The target was an AlpA family phage regulatory protein from Rhodobacterales.

Target sequence: MEQETYPERLLPMDDVEAMTGKKRATIYRDIALGRFPAPVKSGGSSRWLLSELLGYIGELKAMRDGMREPAQ

Starting nanobody, numbered sequentially along the chain: DVQLVESGGGVVQPGGSLRLSCVASGYTISNSTLGWYRQAPGKEREKVAHIRFFGGIDYADSAKGRFTISRDESKNTVYLQMNSLRPEDTAAYYCRAFDVDLGRQYWGQGTLVTVSS

Predicted structure:
């Protein structure tokens, strides 16, 4: 049995909106376009994995930094 | 040492097809966003297709309906199937990998695609 507390969390829509600055409608549109992580179902409710939201934010940072046309 | 090596480029007639491959070494592509970019002479590098680490697939408008990105983790490889090729698809095609766990990105050296009648 794993003894380490895993930092993974299941986030409701309100937390996703607060964390990303996106409104509900934009989140669902971006999911449909393959541009935002899809939720998992927990008891019939949609929840988002914290790890995927953090990865999503990290990828946005990397895209911004990489699109500055590095010299090498 | 991480390397991405593209292959499968070449010269093809309009309406033809090519399948590009990008093999990663020194790096396992699990939990990565993988993508193809292209750069025609005198133009900026542009996105062609991404398969995001969370499974979403995103195509540039110019690629939709003609190109298909896919991955095979057992071969540590990402593919771009290009159909109905046109002269404006002529470019150097580059593979990009973004490792979500390390926050690092890698680029391949490119493979040339020429579509000419």
């Amino acid at each position: 049995m794993e003894q380490e507390t895993y930092p993974e969390r299941l986030l409701p829509m309100d937390d996703v909106e607060a964390m990303t600055g996106k409104k509900r409608a934009t989140i669902y549109r971006d999911i449909a376009l393959g541009r935002f992580p899809a939720p998992v179902k927990s008891g019939g409710s949609s929840r988002w994995l914290l790890s995927e939201l953090l990865g999503y934010i990290g990828e946005l940072k990397a895209m911004r930094d990489g699109m500055r046309e590095p010299a090498q | 040492d991480v390397q991405l090596v593209e292959s499968g480029g070449g010269v093809v007639q309009p309406g033809g097809s090519l399948r590009l491959s990008c093999v990663a070494s020194g790096y396992t592509i699990s939990n990565s966003t993988l993508g193809w970019y292209r750069q025609a002479p005198g133009k900026e590098r542009e996105k062609v297709a991404h398969i995001r680490f969370f499974g979403g697939i995103d195509y540039a408008d110019s690629a939709k309906g003609r190109f298909t990105i896919s991955r095979d983790e057992s071969k540590n490889t990402v593919y771009l199937q290009m159909n109905s090729l046109r002269p404006e698809d002529t470019a150097a095609y580059y593979c990009r990998a973004f490792d979500v766990d390390l926050g690092r990105q890698y680029w391949g050296q490119g493979t040339l695609v020429t579509v000419s009648s």

All structures and binding effects here were computed, and confirming them would take experiments.

## Variant 1: T33Y and H50I

The starting nanobody served as the first reference. T33Y replaced a CDR1 threonine that lay against target Glu59 and hydrogen-bonded to it, while H50I replaced a CDR2 histidine that grazed target Met63. The variant was a far poorer predicted binder. It could not be placed reliably on the target, perhaps because tyrosine was too bulky for the threonine's space, though either swap could have been responsible.

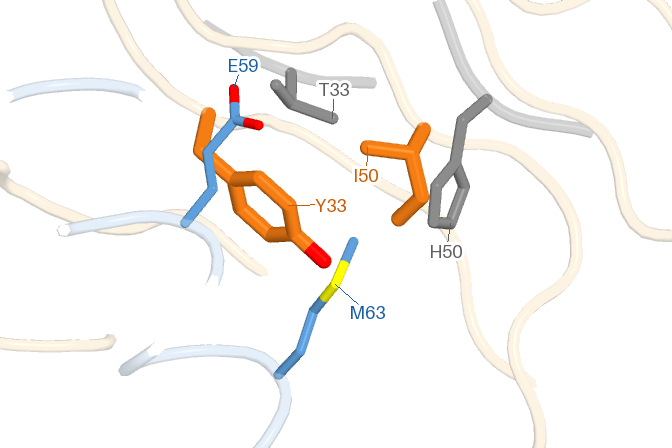
T33Y and H50I near target Glu59 and Met63, with old side chains gray, new ones orange and target residues blue. These views use one predicted model apiece and draw its polar contacts as dashes; the discussion ignores those that don't recur across predictions.

## Variant 2: R52W and L102R

In CDR2, R52W exchanged an arginine that formed a salt bridge with target Glu59; in CDR3, L102R changed a residue with no stable contact. Together they were predicted to boost binding, and both entered the reference. Binder Trp52 rested against target Tyr56, Glu59 and Met63, and binder Gln105 gained contact with target Ala62. Since the new arginine found no steady partner, the likelier explanation was that tryptophan's broad ring buried enough surface to outweigh the lost salt bridge.

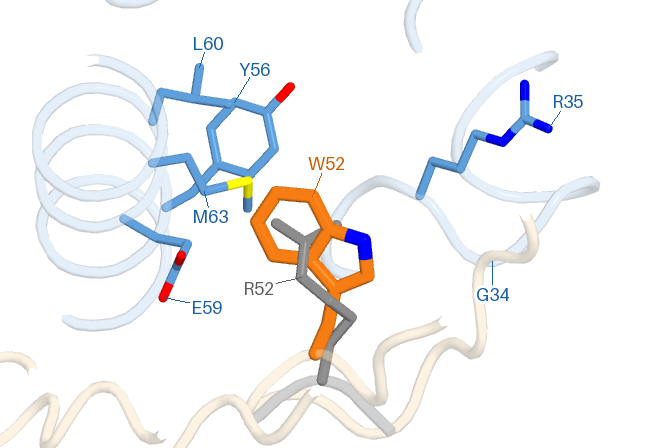
R52W among target Tyr56, Glu59, Met63 and their neighbors.

## Variant 3: F53T and D101S

F53T removed a CDR2 ring that lay across target Glu52, Gly55 and Tyr56, and D101S altered a CDR3 residue without a regular partner. This variant was expected to be a much weaker binder. No dependable binding arrangement emerged. Glycine leaves a shallow opening on a helix, which phenylalanine could plausibly cover and the small, polar threonine could not.

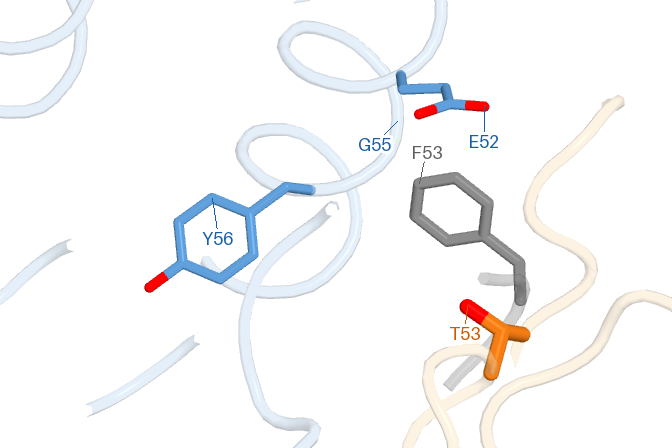
F53T beside target Glu52, Gly55 and Tyr56.

## Variant 4: F54R and V100L

F54R replaced the CDR2 ring resting on the target loop of Arg35, Phe36 and Pro37, while V100L enlarged a CDR3 residue that brushed target Gly55. By the score, the result was far inferior. Its position was uncertain, but trading a nonpolar ring for a positive charge near the target's arginine was a plausible cause.

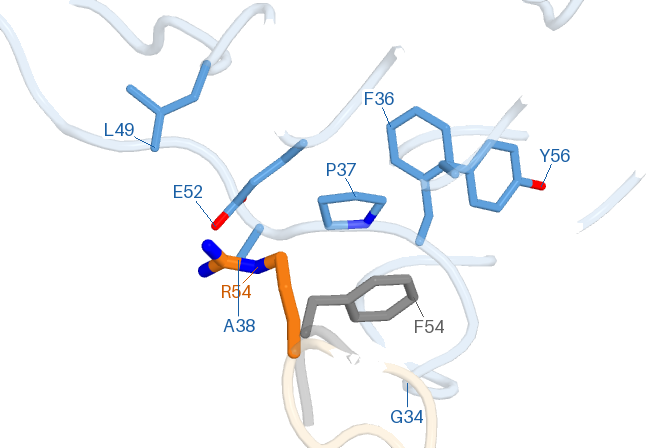
F54R near target Phe36, Pro37 and Tyr56, with the variant laid onto the earlier design's pose.

## Variant 5: F53L, F54M and R96L

F53L and F54M replaced the rings lying against the target's helix at Gly55 and its loop at Pro37. R96L removed a CDR3 salt bridge to target Glu59. The combination was predicted to diminish binding.

The nanobody shifted: its Leu53 only skimmed target Glu59, its Met54 met target Gly34 and Pro37, and its Leu96 reached target Ala62. A backbone hydrogen bond formed between binder Gly56 and target Gly34, while binder Gln105 lost its bond to the target Ala62 backbone. The new contacts apparently did not make up for the old.

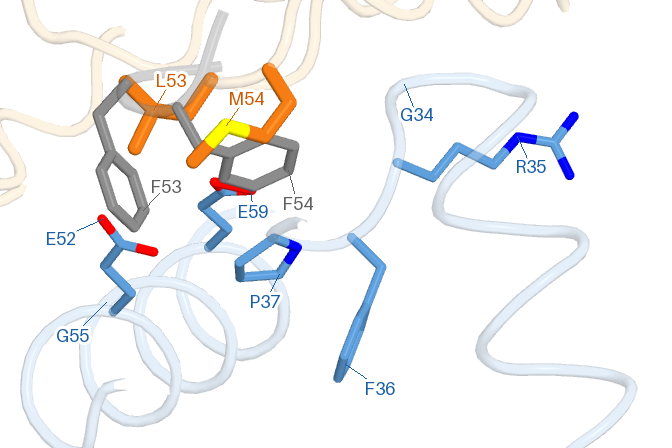
F54M and F53L with target Gly34, Pro37, Gly55 and Glu59.

## Variant 6: D58S and R102K

D58S took away the CDR2 aspartate paired with target Arg35, and R102K changed a side chain that had no lasting contact. The variant was a poorer predicted binder. Neither new residue engaged the target steadily, and binder Thr33 lost its hydrogen bond to target Glu59. The missing salt bridge probably mattered most, since neutral serine cannot balance arginine's charge.

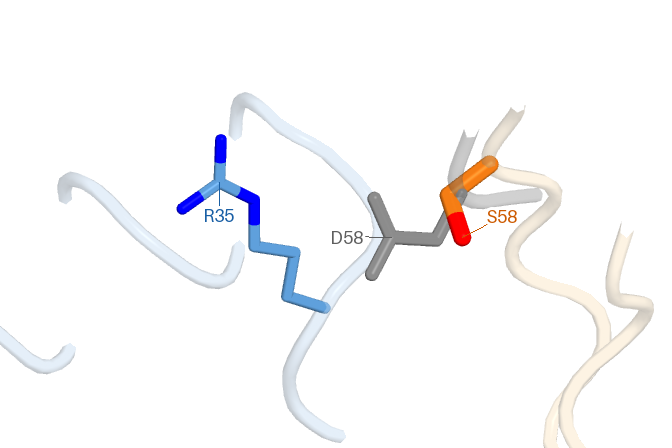
D58S next to target Arg35.

## Variant 7: D99S and G103N

D99S and G103N changed two CDR3 residues, neither in consistent contact with the target. The pair proved superior by the score and was carried forward. Binder Ser99 remained unengaged, binder Asn103 just reached target Gly58, and the hydrogen bond from binder Thr33 to target Glu59 disappeared. These contacts did not explain the gain; an effect on loop shape or charge was possible.

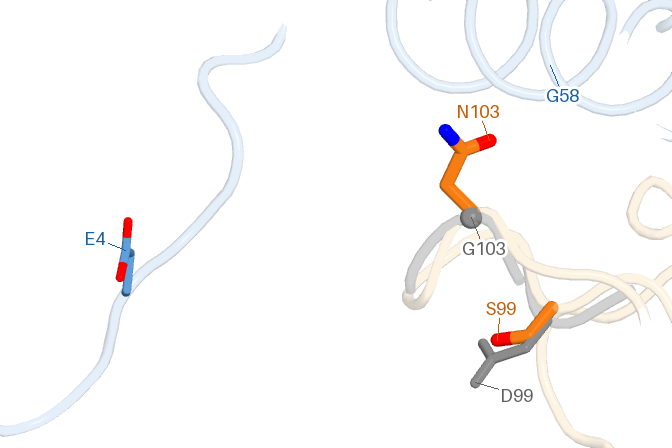
G103N and D99S with target Glu4 and Gly58.

## Variant 8: V100K and N103T

V100K and N103T replaced CDR3 residues that lightly touched target Gly55 and Gly58, respectively. The resulting nanobody was expected to be a weaker binder. Neither replacement held a contact. Binder Trp52 traded target Arg35 and Glu59 for Met63, while binder Thr33 recovered its hydrogen bond, among other mixed changes that offered no clear cause.

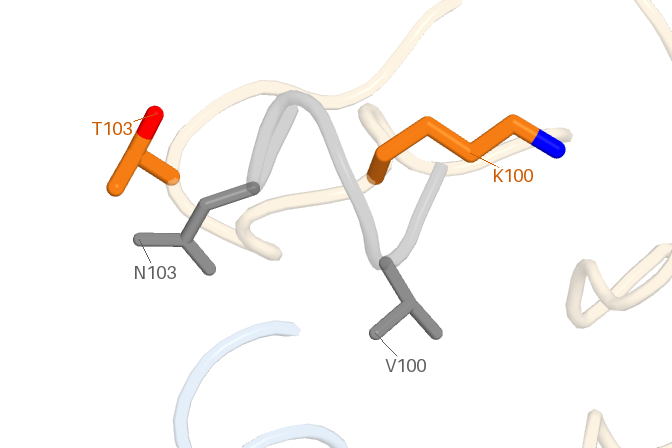
V100K and N103T, with the old binder laid onto the new pose and no target residue close enough to draw.

## Variant 9: T33R and D58E

T33R put a long, positive side chain where threonine touched target Glu59, and D58E lengthened the acid paired with target Arg35. These swaps were predicted to diminish binding sharply. Although both charges complemented the target, no reliable complex formed in the model, suggesting that side-chain length mattered at one or both sites.

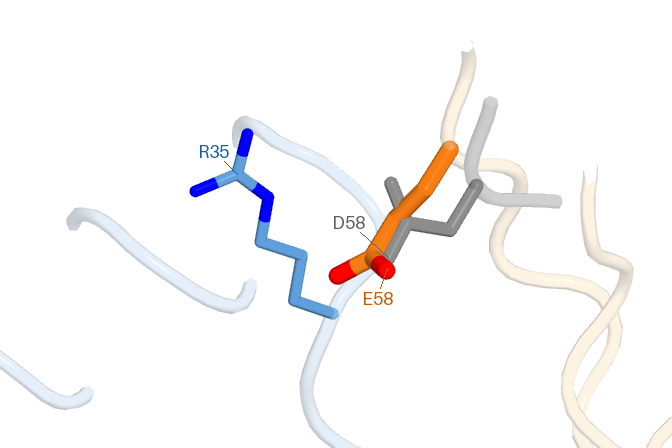
D58E alongside target Arg35.

## Variant 10: F53I and R96E

F53I exchanged the ring covering target Glu52, Gly55 and Tyr56. R96E reversed the charge of an arginine that paired with target Glu59 and leaned on target Met63. This was a much poorer predicted binder, and its placement was unresolved. Repulsion between the glutamates and loss of the flat aromatic surface were both reasonable explanations.

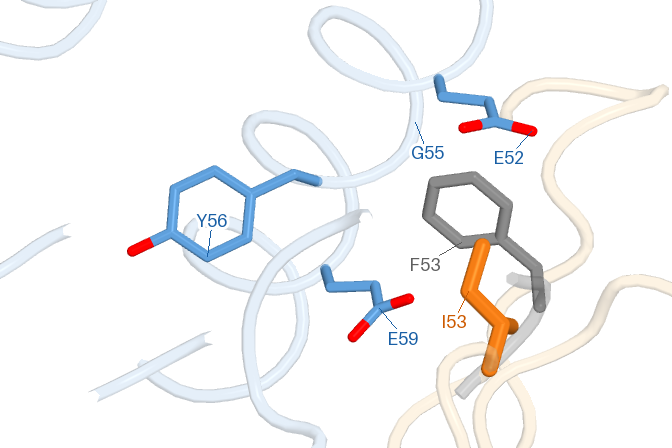
F53I against target Glu52, Gly55, Tyr56 and Glu59.

## Variant 11: G56Q, I57Q and D58Y

In CDR2, G56Q and I57Q altered residues that skirted target Gly34, the isoleucine also brushing target Leu33, while D58Y removed the salt bridge to target Arg35. The variant was far inferior by the score. No trustworthy contacts could be assigned, but added bulk beside the target loop may have compounded the loss of the charge pair.

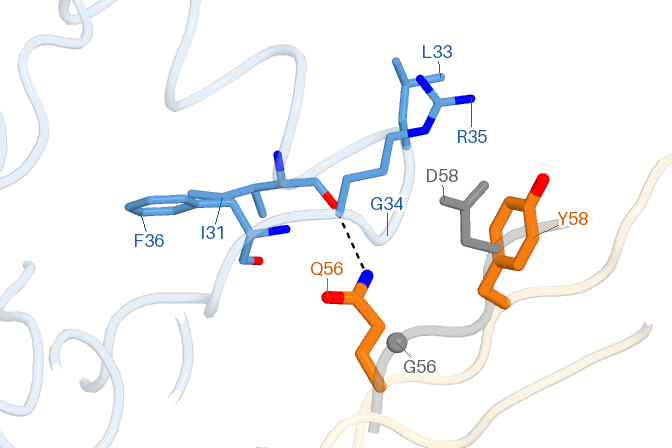
D58Y and G56Q near target Leu33, Gly34 and Arg35.

## Variant 12: F54V and F98M

F54V shrank the side chain on target Arg35, Phe36 and Pro37, and F98M replaced a CDR3 ring lying on target Gly58, Glu59 and Ala62. A much weaker binder was expected from this pair, which had no well-defined position on the target. Both replacements were hydrophobic, so ring size or shape probably counted at one site at least.

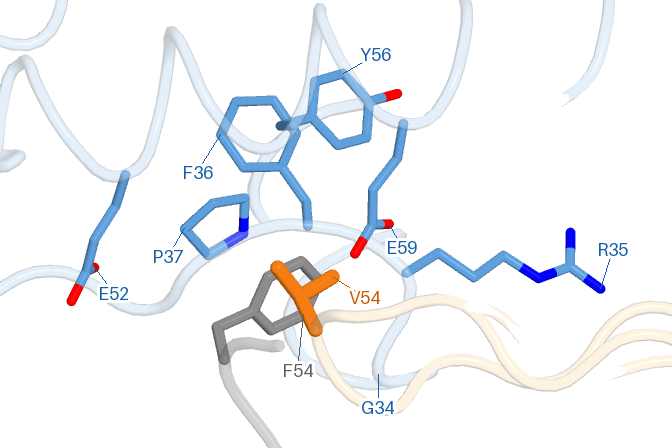
F54V with target Arg35, Phe36, Pro37 and nearby residues.

## Variant 13: F53L and R96P

F53L again replaced the ring over target Gly55, now with R96P removing the arginine that engaged target Glu59 and Met63. The swaps were predicted to diminish binding greatly. Binder Leu53 contacted target Glu59, with a backbone hydrogen bond, but the proline had no steady partner and binder Phe54 lost target Arg35. Besides removing the salt bridge, proline may have distorted the base of CDR3.

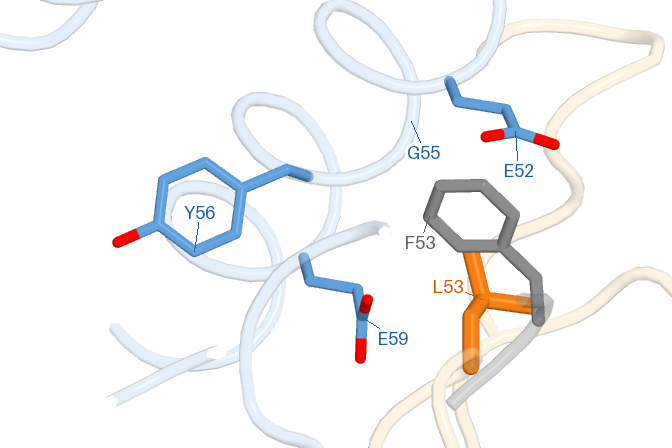
F53L beside target Glu52, Gly55, Tyr56 and Glu59.

## Variant 14: T33S, F98Y and R104A

T33S trimmed the residue touching target Glu59, F98Y added a hydroxyl to the ring on target Gly58, Glu59 and Ala62, and R104A shortened a CDR3 residue with no persistent contact. The variant was expected to be a stronger binder and became the reference.

Binder Ser33 hydrogen-bonded to target Glu59, and the tyrosine kept the old ring's contacts. Target Met63 gained binder His50 and Trp52 as partners in place of Tyr37, while the tryptophan left target Arg35. The restored hydrogen bond and this repacking may have helped, although no single swap could be credited.

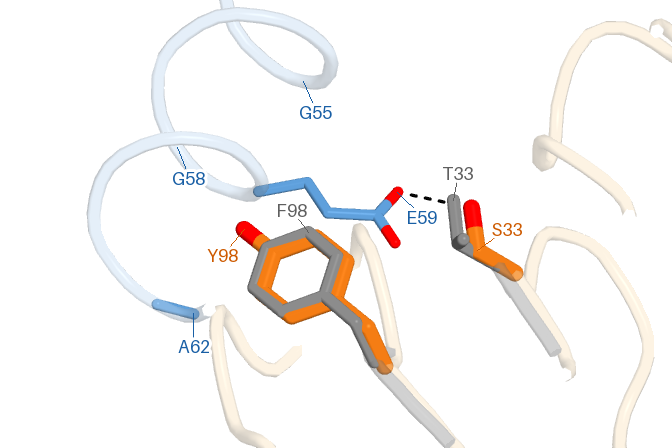
F98Y and T33S with target Gly55, Gly58, Glu59 and Ala62.

## Variant 15: S33N and W52Y

S33N enlarged the serine bonded to target Glu59, while W52Y reduced the ring spanning target Tyr56, Glu59 and Met63. The outcome was a far poorer predicted binder. Asparagine kept the hydrogen bond, but tyrosine lay against target Arg35 instead, and binder His50 lost both target Glu59 and Met63. The smaller ring probably could not maintain the packing along the helix.

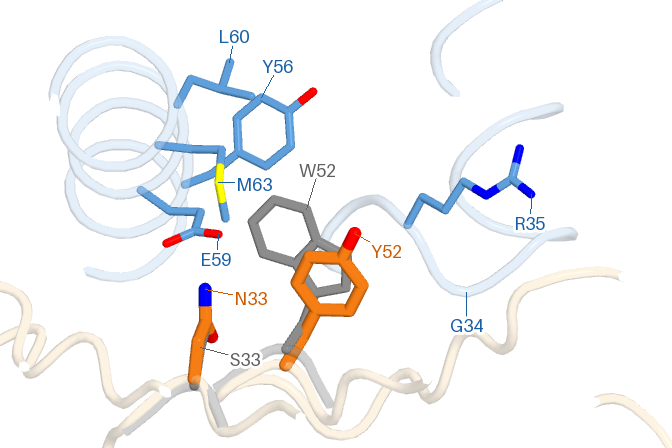
W52Y and S33N among target Arg35, Tyr56, Glu59 and Met63.

## Variant 16: S33E and F54L

S33E substituted an acid for the serine bonded to target Glu59, and F54L replaced the ring on the target loop around Pro37. Against the reference, this variant was far inferior by the score. It lacked a convincing placement, possibly because like charges repelled, leucine covered the loop less well, or both.

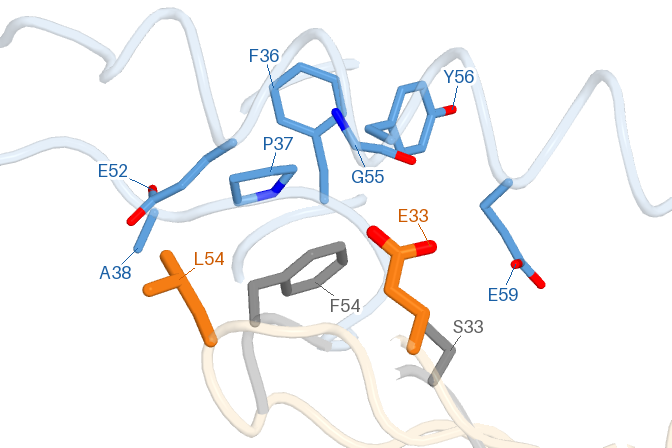
F54L and S33E near target Phe36, Pro37 and Glu59.

## Variant 17: S33L, D58E and Y98F

S33L removed the hydroxyl bonded to target Glu59, D58E extended the partner of target Arg35, and Y98F restored the original ring over target Gly58, Glu59 and Ala62. The set was predicted to diminish binding severely, and the complex was left ill-defined. Since earlier references had accommodated that phenylalanine, the bulky leucine and longer acid were the likelier causes.

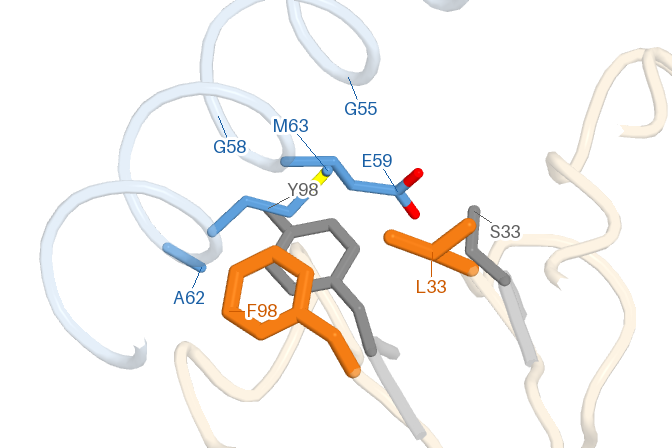
Y98F and S33L with target Gly58, Glu59, Ala62 and Met63.

## Variant 18: W52H and Q105M

W52H replaced the tryptophan on target Tyr56, Glu59 and Met63. Q105M replaced a CDR3 glutamine that touched target Ala62 and hydrogen-bonded to its backbone. This variant was expected to be a far weaker binder. Binder His52 merely grazed target Gly34 and Glu59, and binder His50 again lost target Glu59 and Met63. The methionine met target Ala62 and Met63 without the hydrogen bond, so both swaps may have contributed.

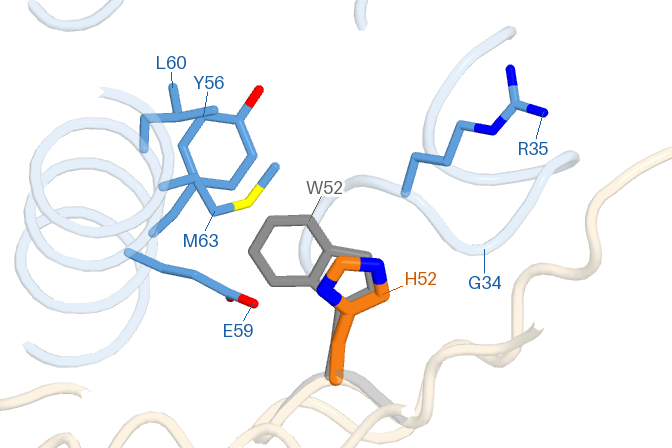
W52H amid target Gly34, Tyr56, Glu59 and Met63.

## Variant 19: F54I, G56K and D58Y

F54I changed the ring on target Arg35, Phe36 and Pro37, G56K the glycine brushing target Gly34, and D58Y the acid paired with target Arg35. The result was a much poorer predicted binder, with no secure position. Adding a positive charge and removing a negative one probably suited this arginine-bearing loop badly, as might losing the phenylalanine.

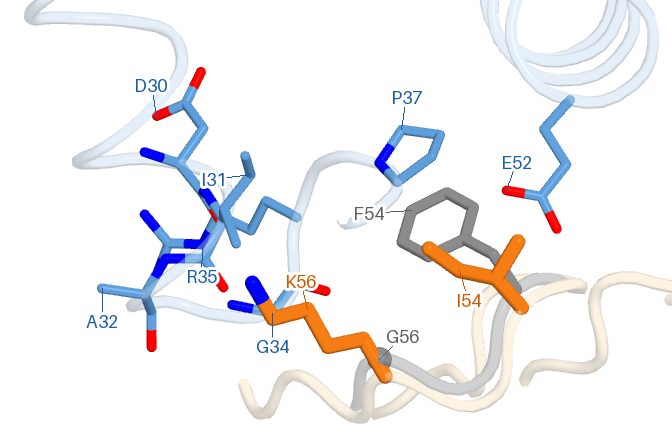
F54I and G56K near target Gly34, Arg35 and Pro37, with the variant laid onto the earlier design's pose.

## The design and the target's preferences

The best design was variant 14, a far better predicted binder than the start, although its interface was modelled with only moderate confidence. It carried T33S, R52W, F98Y, D99S, L102R, G103N and R104A.

Final sequence: DVQLVESGGGVVQPGGSLRLSCVASGYTISNSSLGWYRQAPGKEREKVAHIWFFGGIDYADSAKGRFTISRDESKNTVYLQMNSLRPEDTAAYYCRAYSVDRNAQYWGQGTLVTVSS

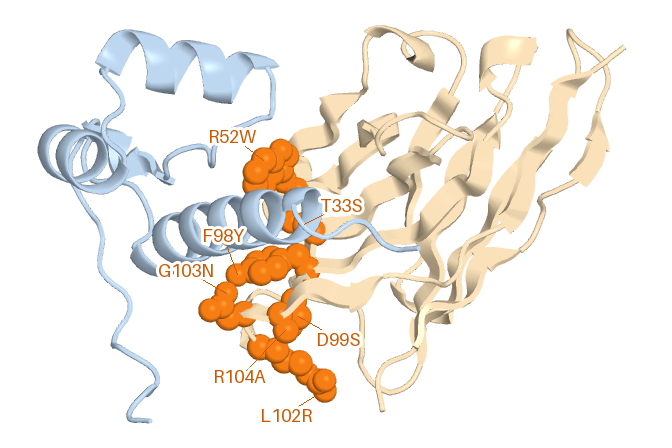
The whole final complex, with the target pale blue, the binder pale orange and side chains that differ from the start as orange spheres.

The predictions favored broad aromatic side chains along the target helix from Glu52 to Met63: tryptophan at binder position 52, phenylalanine at 53, and tyrosine or phenylalanine at 98. Target Glu59 was best met by polar partners, namely the binder's small Ser33, its hydrogen-bonding His50 and its positive Arg96, while binder Gln105 bonded to the backbone of target Ala62. At the target loop, the preferred pairing was binder Phe54 against Arg35 to Pro37 and the short acid of binder Asp58 against Arg35.

Because swaps always came in groups, these individual preferences remained inferences. Binder positions 99 and 102 to 104 made little contact and appeared to offer the most freedom. The predictions disfavored variants that enlarged binder position 33, shrank the ring at 52, removed the rings at 53 or 54, or replaced the aspartate at 58 or the arginine at 96.